# Fitting a minibinder to a helical surface of Cas1

The surface this binder covers on Campylobacter Cas1, a type II CRISPR-associated endonuclease, is built from helices and neighbouring loops, with hydrophobic side chains lying among charged ones. The binder is a 79-residue minibinder that faces it with two helices.

Target sequence: MFDESFRTILFVNPARLSLKNSNLFVQRDGFDDVSLPLNDIAYIILESPCITLSSALLSKLASSKTILLTCDDSHIINGIFNPYLTHFEVNKIIKLQVSQGDAQKSILWQRIIKSKISNQAKFISLFDDKISENLMILQKRVKLSDSQNCEANAAAIYFKALFGKDFTRDDLCFINSALNYVYSIIRACLVRDIVSSGLLPNFGLWHDSVYNQFNLADDLMEPFRIYADRLIYSMMNDSKDIFLDTRDKQIMIGILDTKVMMGNKSFTLAMASRVCVQSYKHAILSGENSLDLPEFV

Starting binder: MERIVVRNDEDIVRAFRAIRRLAEQGEITVEVREGDRLILIVRSPLETVEIILDPGVDPVDFYSMARYAQRLQREQRRQ

This is the structural model for those sequences.
């Protein structure tokens, strides 16, 4: 099944992808062939393991703005196709990113975690004022050196309030499958904006696994998770299966168009990601300790 | 019968508060109508609230209200 959105294309079923007249040419058994201008496509997500691509298409993608993403067996974004040569300005930005001081990293991380918990509290306030107040107490207690304890405590309270007393993030259920899927889409959006801004997605503020190529994206994603949580809350019912069907995935990719407030301005999540990443780049270039982060309302 | 037309974030908050208020009044019934407009009808022993989603508002908020009302209804029946 193929989503014909010109901004993001999700391939969940087998397909053969090639280049025809500078367009993405898509052939799928049982469906009419499709030709789409690459200039109209922001993202191509290869969720199906049964996708073939021509070398001509890959060569064209290396010189285009279109981002090609791959998924692992759990349907989590695990790869991005980047051109071999880097922009010269990228070298300057990377030097600043690598040399970023621990003090600024700690301050920016504290802001991110306070924003995450504030968004959780705001969403929960629709359901339960007392739980929302408890989350805000934790939010106010976030310290530069102790933000993980507050985050973990907040997450435990928050998820039980939202999805029920017996819910855990380790459960094999629709909610967790769906959350992981939507989180991977948001992560991919942030990775695109990080790379296009001349930043490396693997040099994070707090997440520092030498094996994780997306440490910075995982850090910046935290205040955005609330929009995924809200979407999945709206989709859940007793009949949902642990396995996500194509209709569910098509709804979930729509997360990129959801409304996000940053300051007093409204953006799509895709644009909010860009604004957030640009503010991080500015913090590195200027040494200022500020970020533009989503504010849930 | 109270009617809430949901056009913005303030209306969303009002709708959630109304659902909670009705559930506090006693056992509720919940009806979802998916026609030209999305309509959520919540009835308590004391009053009825009709929540109507304006076309310009994200349907996610409407279905969140519906899930919340249905959850409250289920919790009442367990007690």
């Amino acid at each position: 099944m193929f989503d014909e959105s010109f901004r993001t294309i999700l391939f969940v079923n087998p397909a053969r992808l090639s280049l025809k007249n500078s367009n993405l040419f898509v052939q799928r058994d049982g469906f009419d062939d499709v030709s789409l201008p690459l200039n109209d496509i922001a993202y191509i997500i290869l969720e199906s393991p049964c996708i073939t691509l021509s070398s001509a298409l890959l060569s064209k993608l290396a010189s285009s703005k279109t981002i090609l993403l791959t998924c692992d067996d759990s349907h989590i974004i695990n790869g991005i196709f980047n051109p071999y040569l880097t922009h010269f300005e990228v070298n300057k930005i990377i030097k600043l990113q690598v040399s970023q001081g621990d003090a600024q990293k700690s301050i920016l991380w504290q802001r991110i975690i306070k924003s995450k918990i504030s968004n959780q509290a705001k969403f929960i306030s629709l359901f339960d004022d007392k739980i929302s107040e408890n989350l805000m107490i934790l939010q106010k207690r976030v310290k530069l050196s102790d933000s993980q304890n507050c985050e973990a405590n907040a997450a435990a309270i928050y998820f039980k309030a939202l999805f029920g007393k017996d819910f855990t993030r380790d459960d094999l259920c629709f909610i967790n499958s769906a959350l992981n899927y939507v989180y991977s889409i948001i992560r991919a959006c942030l990775v695109r904006d990080i790379v296009s801004s001349g930043l490396l997605p693997n040099f994070g503020l707090w997440h520092d696994s030498v094996y994780n190529q997306f440490n910075l994206a995982d850090d910046l994603m935290e205040p955005f998770r609330i929009y995924a949580d809200r979407l999945i809350y709206s989709m859940m019912n007793d009949s949902k299966d642990i396995f996500l069907d194509t209709r569910d995935k098509q709804i979930m990719i729509g997360i990129l168009d959801t409304k996000v407030m940053m300051g007093n301005k409204s953006f799509t999540l895709a644009m909010a990601s860009r604004v957030c990443v640009q503010s991080y780049k500015h913090a590195i270039l200027s040494g200022e300790n500020s970020l533009d982060l989503p504010e849930f309302v | 019968m109270e009617r809430i037309v949901v056009r913005n974030d303030e209306d969303i908050v009002r709708a959630f508060r109304a659902i909670r208020r009705l559930a506090e009044q006693g056992e509720i019934t919940v009806e979802v109508r998916e026609g030209d407009r999305l309509i959520l009808i919540v009835r308590s022993p004391l009053e009825t609230v009709e929540i109507i989603l304006d076309p310009g508002v994200d349907p996610v908020d409407f279905y969140s209200m519906a899930r919340y009302a249905q959850r409250l209804q289920r919790e009442q029946r367990r007690q």

All structures and binding outcomes here are computational estimates, and none has been measured. Each trial mutates the parent sequence, meaning the best design so far, and is judged against it.

## The binder's arginines and position 9

Trial 1. Binder Arg20 hydrogen-bonds to the backbone of target Leu126 and Phe127 and forms a salt bridge with Asp129. Binder Arg71 hydrogen-bonds to the backbone of target Ala161 and Leu162. What happens to binding when the binder carries Arg20 to Tyr and Arg71 to Val?

Prediction: Binding probably deteriorates sharply, and the binder cannot be placed reliably. Neither replacement reproduces arginine's charged hydrogen-bond donors, but their separate costs are unknown.

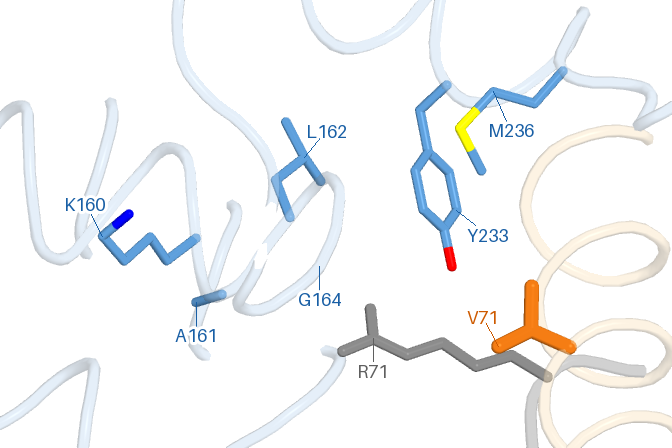
Arg71 to Val near target Ala161 and Leu162, with the old side chain gray, the new one orange and target residues blue. Only one of the repeated predictions is pictured each time, with dashes for its possible hydrogen bonds; the text goes by what most predictions agree on, which may be fewer bonds.

Trial 2. What is the expected affinity change for Arg20 to Trp alone, replacing the binder's link to target Leu126, Phe127 and Asp129?

Prediction: A large decrease, with no dependable bound structure. A neutral ring cannot form the salt bridge and probably suits the backbone oxygens less well.

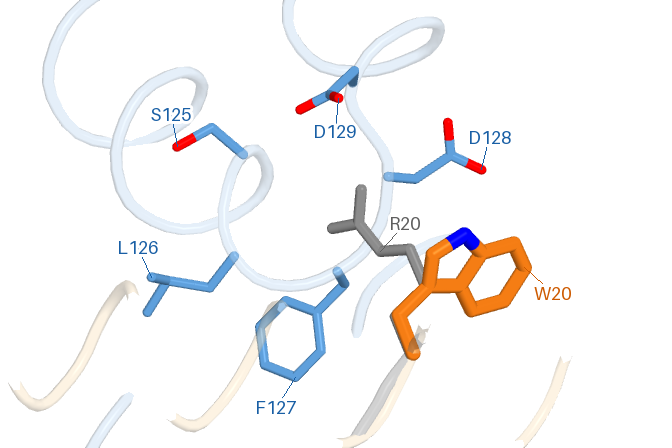
Arg20 to Trp, overlaid on the parent's pose, beside target Leu126, Phe127 and Asp129.

Trial 3. Binder Asp9 rests against target Val297. Would Asp9 to Leu disrupt binding?

Prediction: No, it is expected to enhance binding. Leu9 touches the same valine, and a hydrocarbon is probably a better neighbour for it than a carboxylate. Leu9 joins the parent sequence.

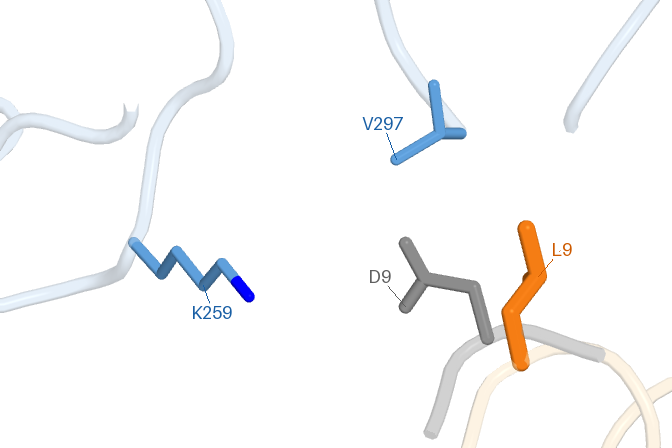
Asp9 to Leu beside target Lys259 and Val297.

## Around target Tyr233 and Phe127

Trial 4. Binder Arg67 lies against target Tyr233 and Ser234 and hydrogen-bonds to the Met236 backbone, while binder Arg71 reaches target Ala161 and Leu162. How does Arg67 to Glu with Arg71 to Met alter recognition?

Prediction: Modelled recognition worsens greatly, leaving the binder's placement uncertain. Both side chains lose their hydrogen-bond donors and one reverses its charge, so either could be responsible.

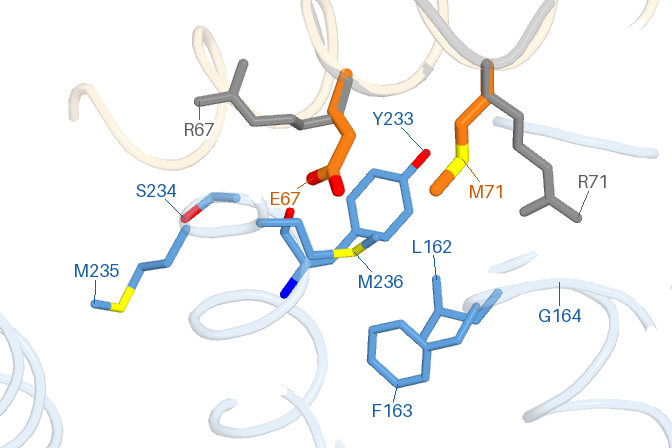
Arg67 to Glu and Arg71 to Met, overlaid on the parent's pose, near target Leu162, Tyr233 and Met236.

Trial 5. Binder Phe16 sits against target Leu126 and Phe127, and binder Arg67 meets target Tyr233, Ser234 and Met236. What is the binding outcome of Phe16 to Tyr with Arg67 to Leu?

Prediction: Severely impaired binding, with no trustworthy arrangement to inspect. The cause could be a hydroxyl entering a nonpolar contact, a lost backbone hydrogen bond, or both.

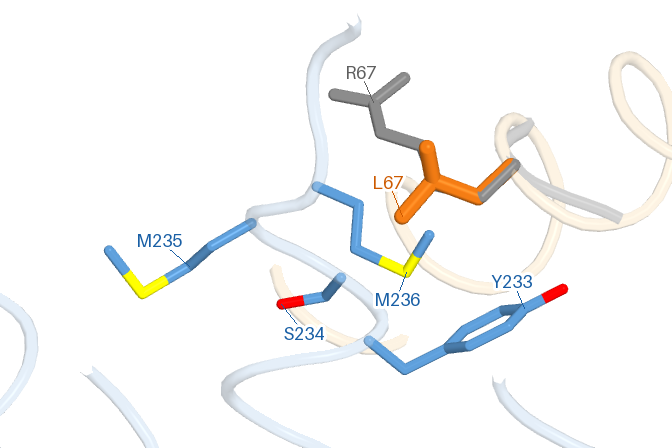
Arg67 to Leu, overlaid on the parent's pose, near target Tyr233, Ser234 and Met236.

Trial 6. Binder Ser64 nestles against target Tyr233. Does Ser64 to Asp enhance binding?

Prediction: No, it greatly reduces computed binding, and no convincing complex emerges. This spot may lack the room, or the access to water, that a carboxylate needs.

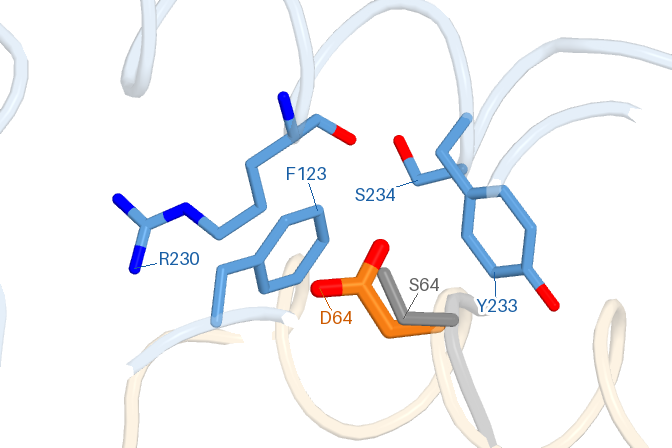
Ser64 to Asp among target Phe123, Arg230, Tyr233 and Ser234.

Trial 7. Binder Tyr68 touches target Phe127. What happens to binding with Tyr68 to Trp?

Prediction: Binding probably stays level. The larger ring touches target Tyr233 as well as Phe127, but the extra contact brings no clear benefit, and Tyr68 stays.

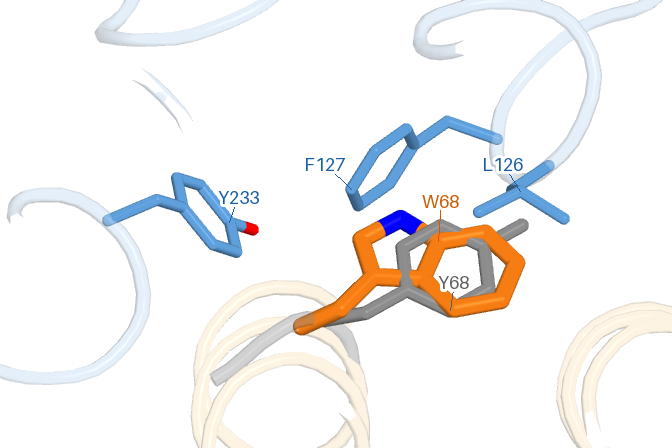
Tyr68 to Trp near target Leu126, Phe127 and Tyr233.

## The binder's loop and first helix

Trial 8. Binder Gly56 lies in a loop and makes no consistent contact with the target. What is the expected affinity change for Gly56 to Ala?

Prediction: None to speak of. Alanine does not engage the target either, which probably explains the indifference. Gly56 is retained.

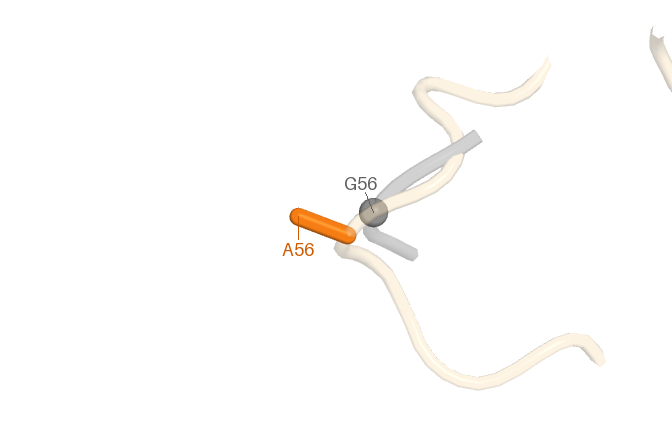
Gly56 to Ala, with no target residue near enough to draw.

Trial 9. Binder Leu9 touches only target Val297. Would Leu9 to Phe disrupt binding?

Prediction: No, predicted binding improves. Phe9 keeps Val297 and adds target Lys122 and Leu126, suggesting that the ring bridges the target's loop and helix. Binder Val13 also gains contact with target Leu126, and binder Asp58 hydrogen-bonds to target Thr258. Phe9 is carried forward.

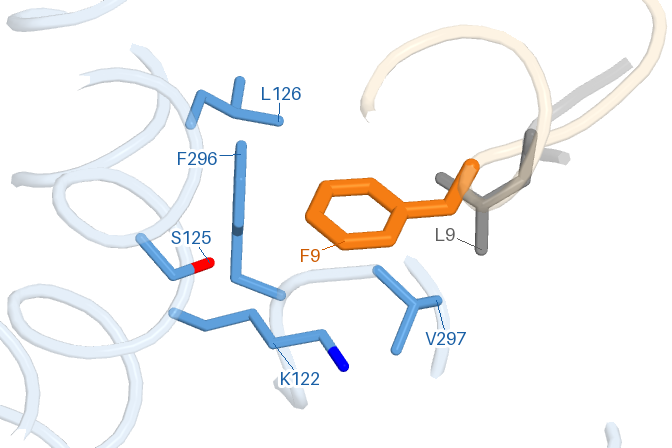
Leu9 to Phe among target Lys122, Leu126 and Val297.

Trial 10. In this parent sequence, Arg20 hydrogen-bonds to the backbone of target Leu126 and Phe127. How does Arg20 to Phe alter recognition?

Prediction: Recognition is expected to worsen. Phe20 finds no lasting partner on the target. Binder Arg17, Asp58 and Arg67 gain contacts, but these apparently cannot make up for the lost hydrogen bonds.

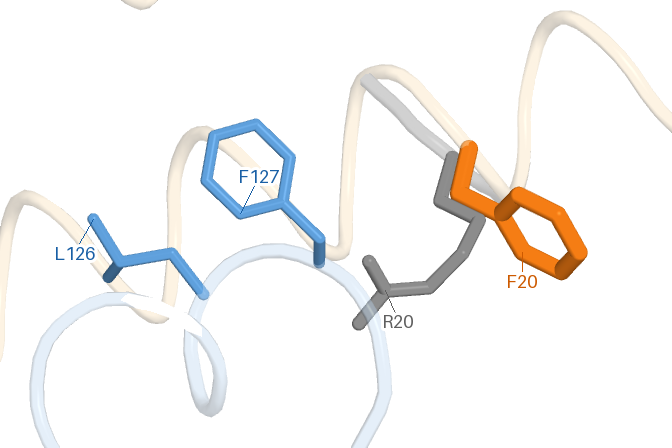
Arg20 to Phe beside target Leu126 and Phe127.

## The second helix and the target's aromatic residues

Trial 11. Binder Tyr68 still touches target Phe127. With Phe9 now present, what is the binding outcome of Tyr68 to Trp?

Prediction: Impaired binding. Trp68 touches Phe127 but this time misses target Tyr233. The contacts do not explain why it falls below tyrosine, but a mutation that was neutral in one background can evidently be costly in another.

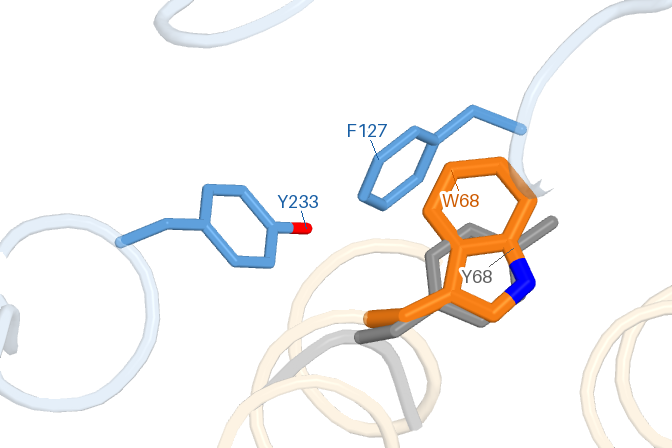
Tyr68 to Trp beside target Phe127 and Tyr233.

Trial 12. Binder Asp61 forms a salt bridge with target Arg230, and binder Tyr68 meets target Phe127. Does Asp61 to Trp with Tyr68 to Phe enhance binding?

Prediction: Yes, it enhances modelled binding. Trp61 lies against target Phe123, Leu126, Arg230 and Phe296, while Phe68 touches target Phe127 and Tyr233. Binder Arg20 trades its hydrogen bond to target Phe127 for packing there and a salt bridge with Asp129, and binder Phe9 loses target Leu126. Burying more nonpolar surface probably outweighs the Asp61 salt bridge, though neither mutation can be credited alone. Both enter the parent sequence.

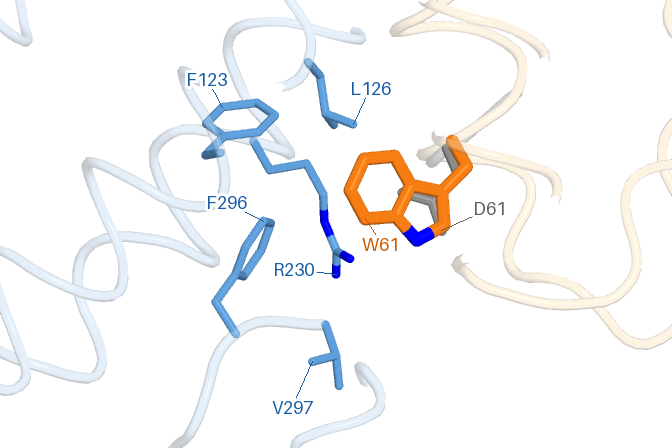
Asp61 to Trp among target Phe123, Leu126, Arg230 and Phe296.

## Polar and nonpolar contacts across both helices

Trial 13. Binder Arg20 now leans on target Phe127 and pairs with Asp129. What happens to binding with Arg20 to Tyr?

Prediction: Binding probably deteriorates. Tyr20 holds no stable contact, although binder Phe9 regains target Leu126. Tryptophan, phenylalanine and tyrosine have each fallen short here, suggesting that arginine's charge and flexible reach matter.

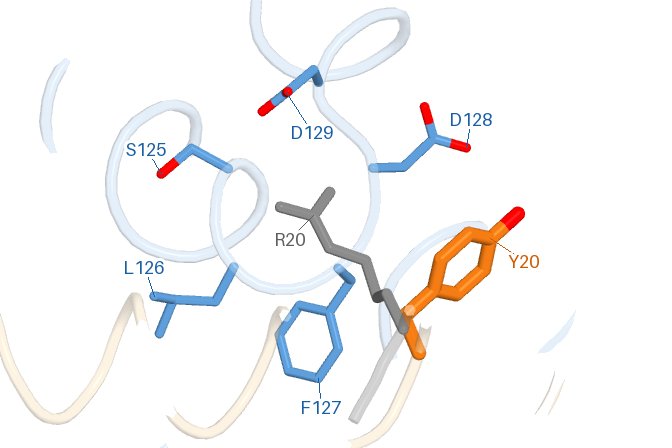
Arg20 to Tyr near target Phe127 and Asp129.

Trial 14. Binder Val60 rests on target Arg230 and Leu231, and binder Arg71 bonds to the backbone of target Ala161 and Leu162. What is the expected affinity change for Val60 to Gln with Arg71 to Phe?

Prediction: A large decrease. Gln60 keeps Leu231 and hydrogen-bonds to Arg230, which also gains a salt bridge from binder Asp58, but Phe71 disengages. Losing Arg71's hydrogen bonds is a plausible cause, though a polar glutamine beside Leu231 may contribute.

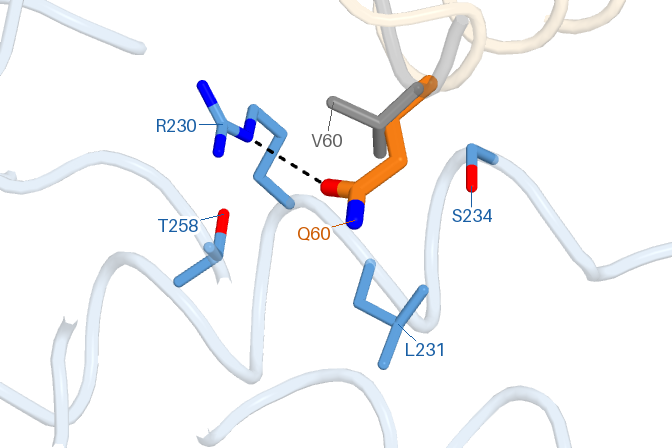
Val60 to Gln near target Arg230, Leu231, Ser234 and Thr258.

Trial 15. Binder Phe16 covers target Leu126 and Phe127, and binder Phe68 meets target Phe127 and Tyr233. Would Phe16 to Tyr with Phe68 to Val disrupt binding?

Prediction: Yes, computed binding is badly disrupted. Both positions keep their partners, but contacts shift elsewhere. Despite some gains, binder Arg20 loses target Asp129, binder Tyr63 loses target Ser234, and binder Arg71 loses target Ala161. The added hydroxyl or the smaller valine may change how the helices sit.

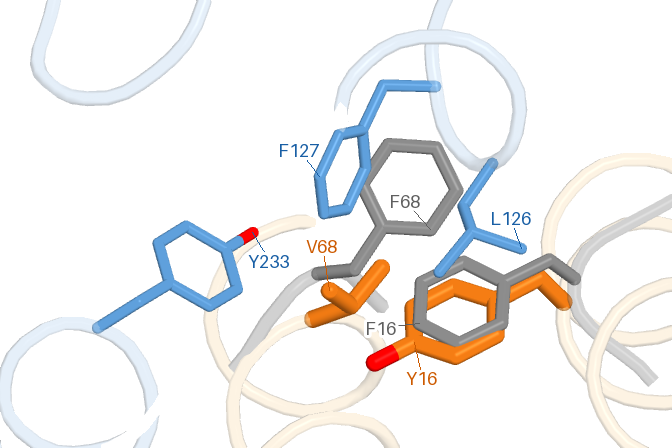
Phe16 to Tyr and Phe68 to Val near target Leu126, Phe127 and Tyr233.

Trial 16. Binder Phe9 now touches target Lys122 and Val297. How does Phe9 to Leu alter recognition?

Prediction: Recognition looks essentially unchanged. Leu9 keeps only Val297, and binder Val13 and Asp58 lose target Leu126 and Thr258, respectively. The ring's earlier advantage may have faded because binder Trp61 now covers Leu126. The parent sequence keeps Phe9.

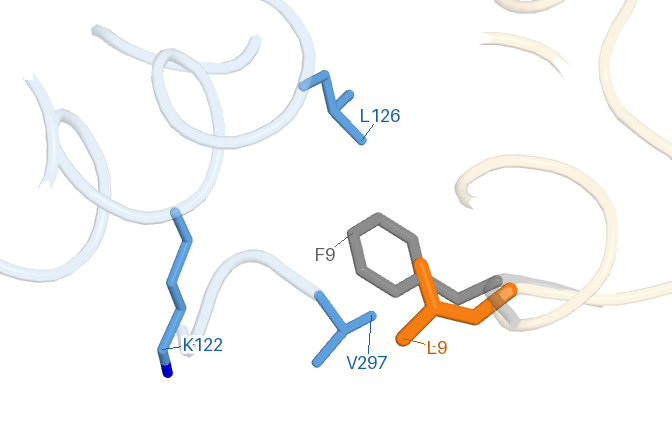
Phe9 to Leu near target Lys122, Leu126 and Val297.

## The whole interface

The best design comes from trial 12. It carries Asp9 to Phe, Asp61 to Trp and Tyr68 to Phe, and is predicted to bind far better than the starting binder.

Final binder: MERIVVRNFEDIVRAFRAIRRLAEQGEITVEVREGDRLILIVRSPLETVEIILDPGVDPVWFYSMARFAQRLQREQRRQ

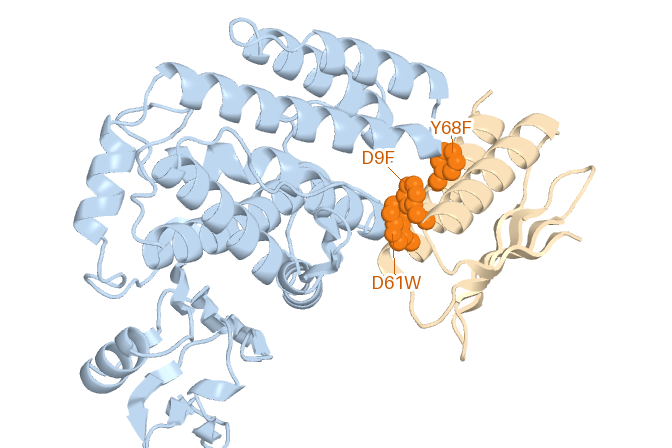
The final complex, with the target pale blue, the binder pale orange and side chains that differ from the start as orange spheres.

The predictions favour nonpolar coverage of target Phe123, Leu126, Phe127, Tyr233, Phe296 and Val297. On the binder, that means leucine or phenylalanine at position 9, and Trp61 together with Phe68, alongside the original Phe16 and Val60. Size alone is not enough, since tryptophan at position 68 is neutral at best.

Around this patch, they favour keeping the binder's arginines: Arg20 for target Phe127 and Asp129, and Arg67 and Arg71 for the target's backbone. The case for Arg20 is firmest, because positions 16, 60, 67 and 71 change only in paired mutations. They argue against aromatic rings at position 20 and aspartate in place of the small Ser64, and more tentatively against tyrosine at 16, glutamine at 60 and valine at 68.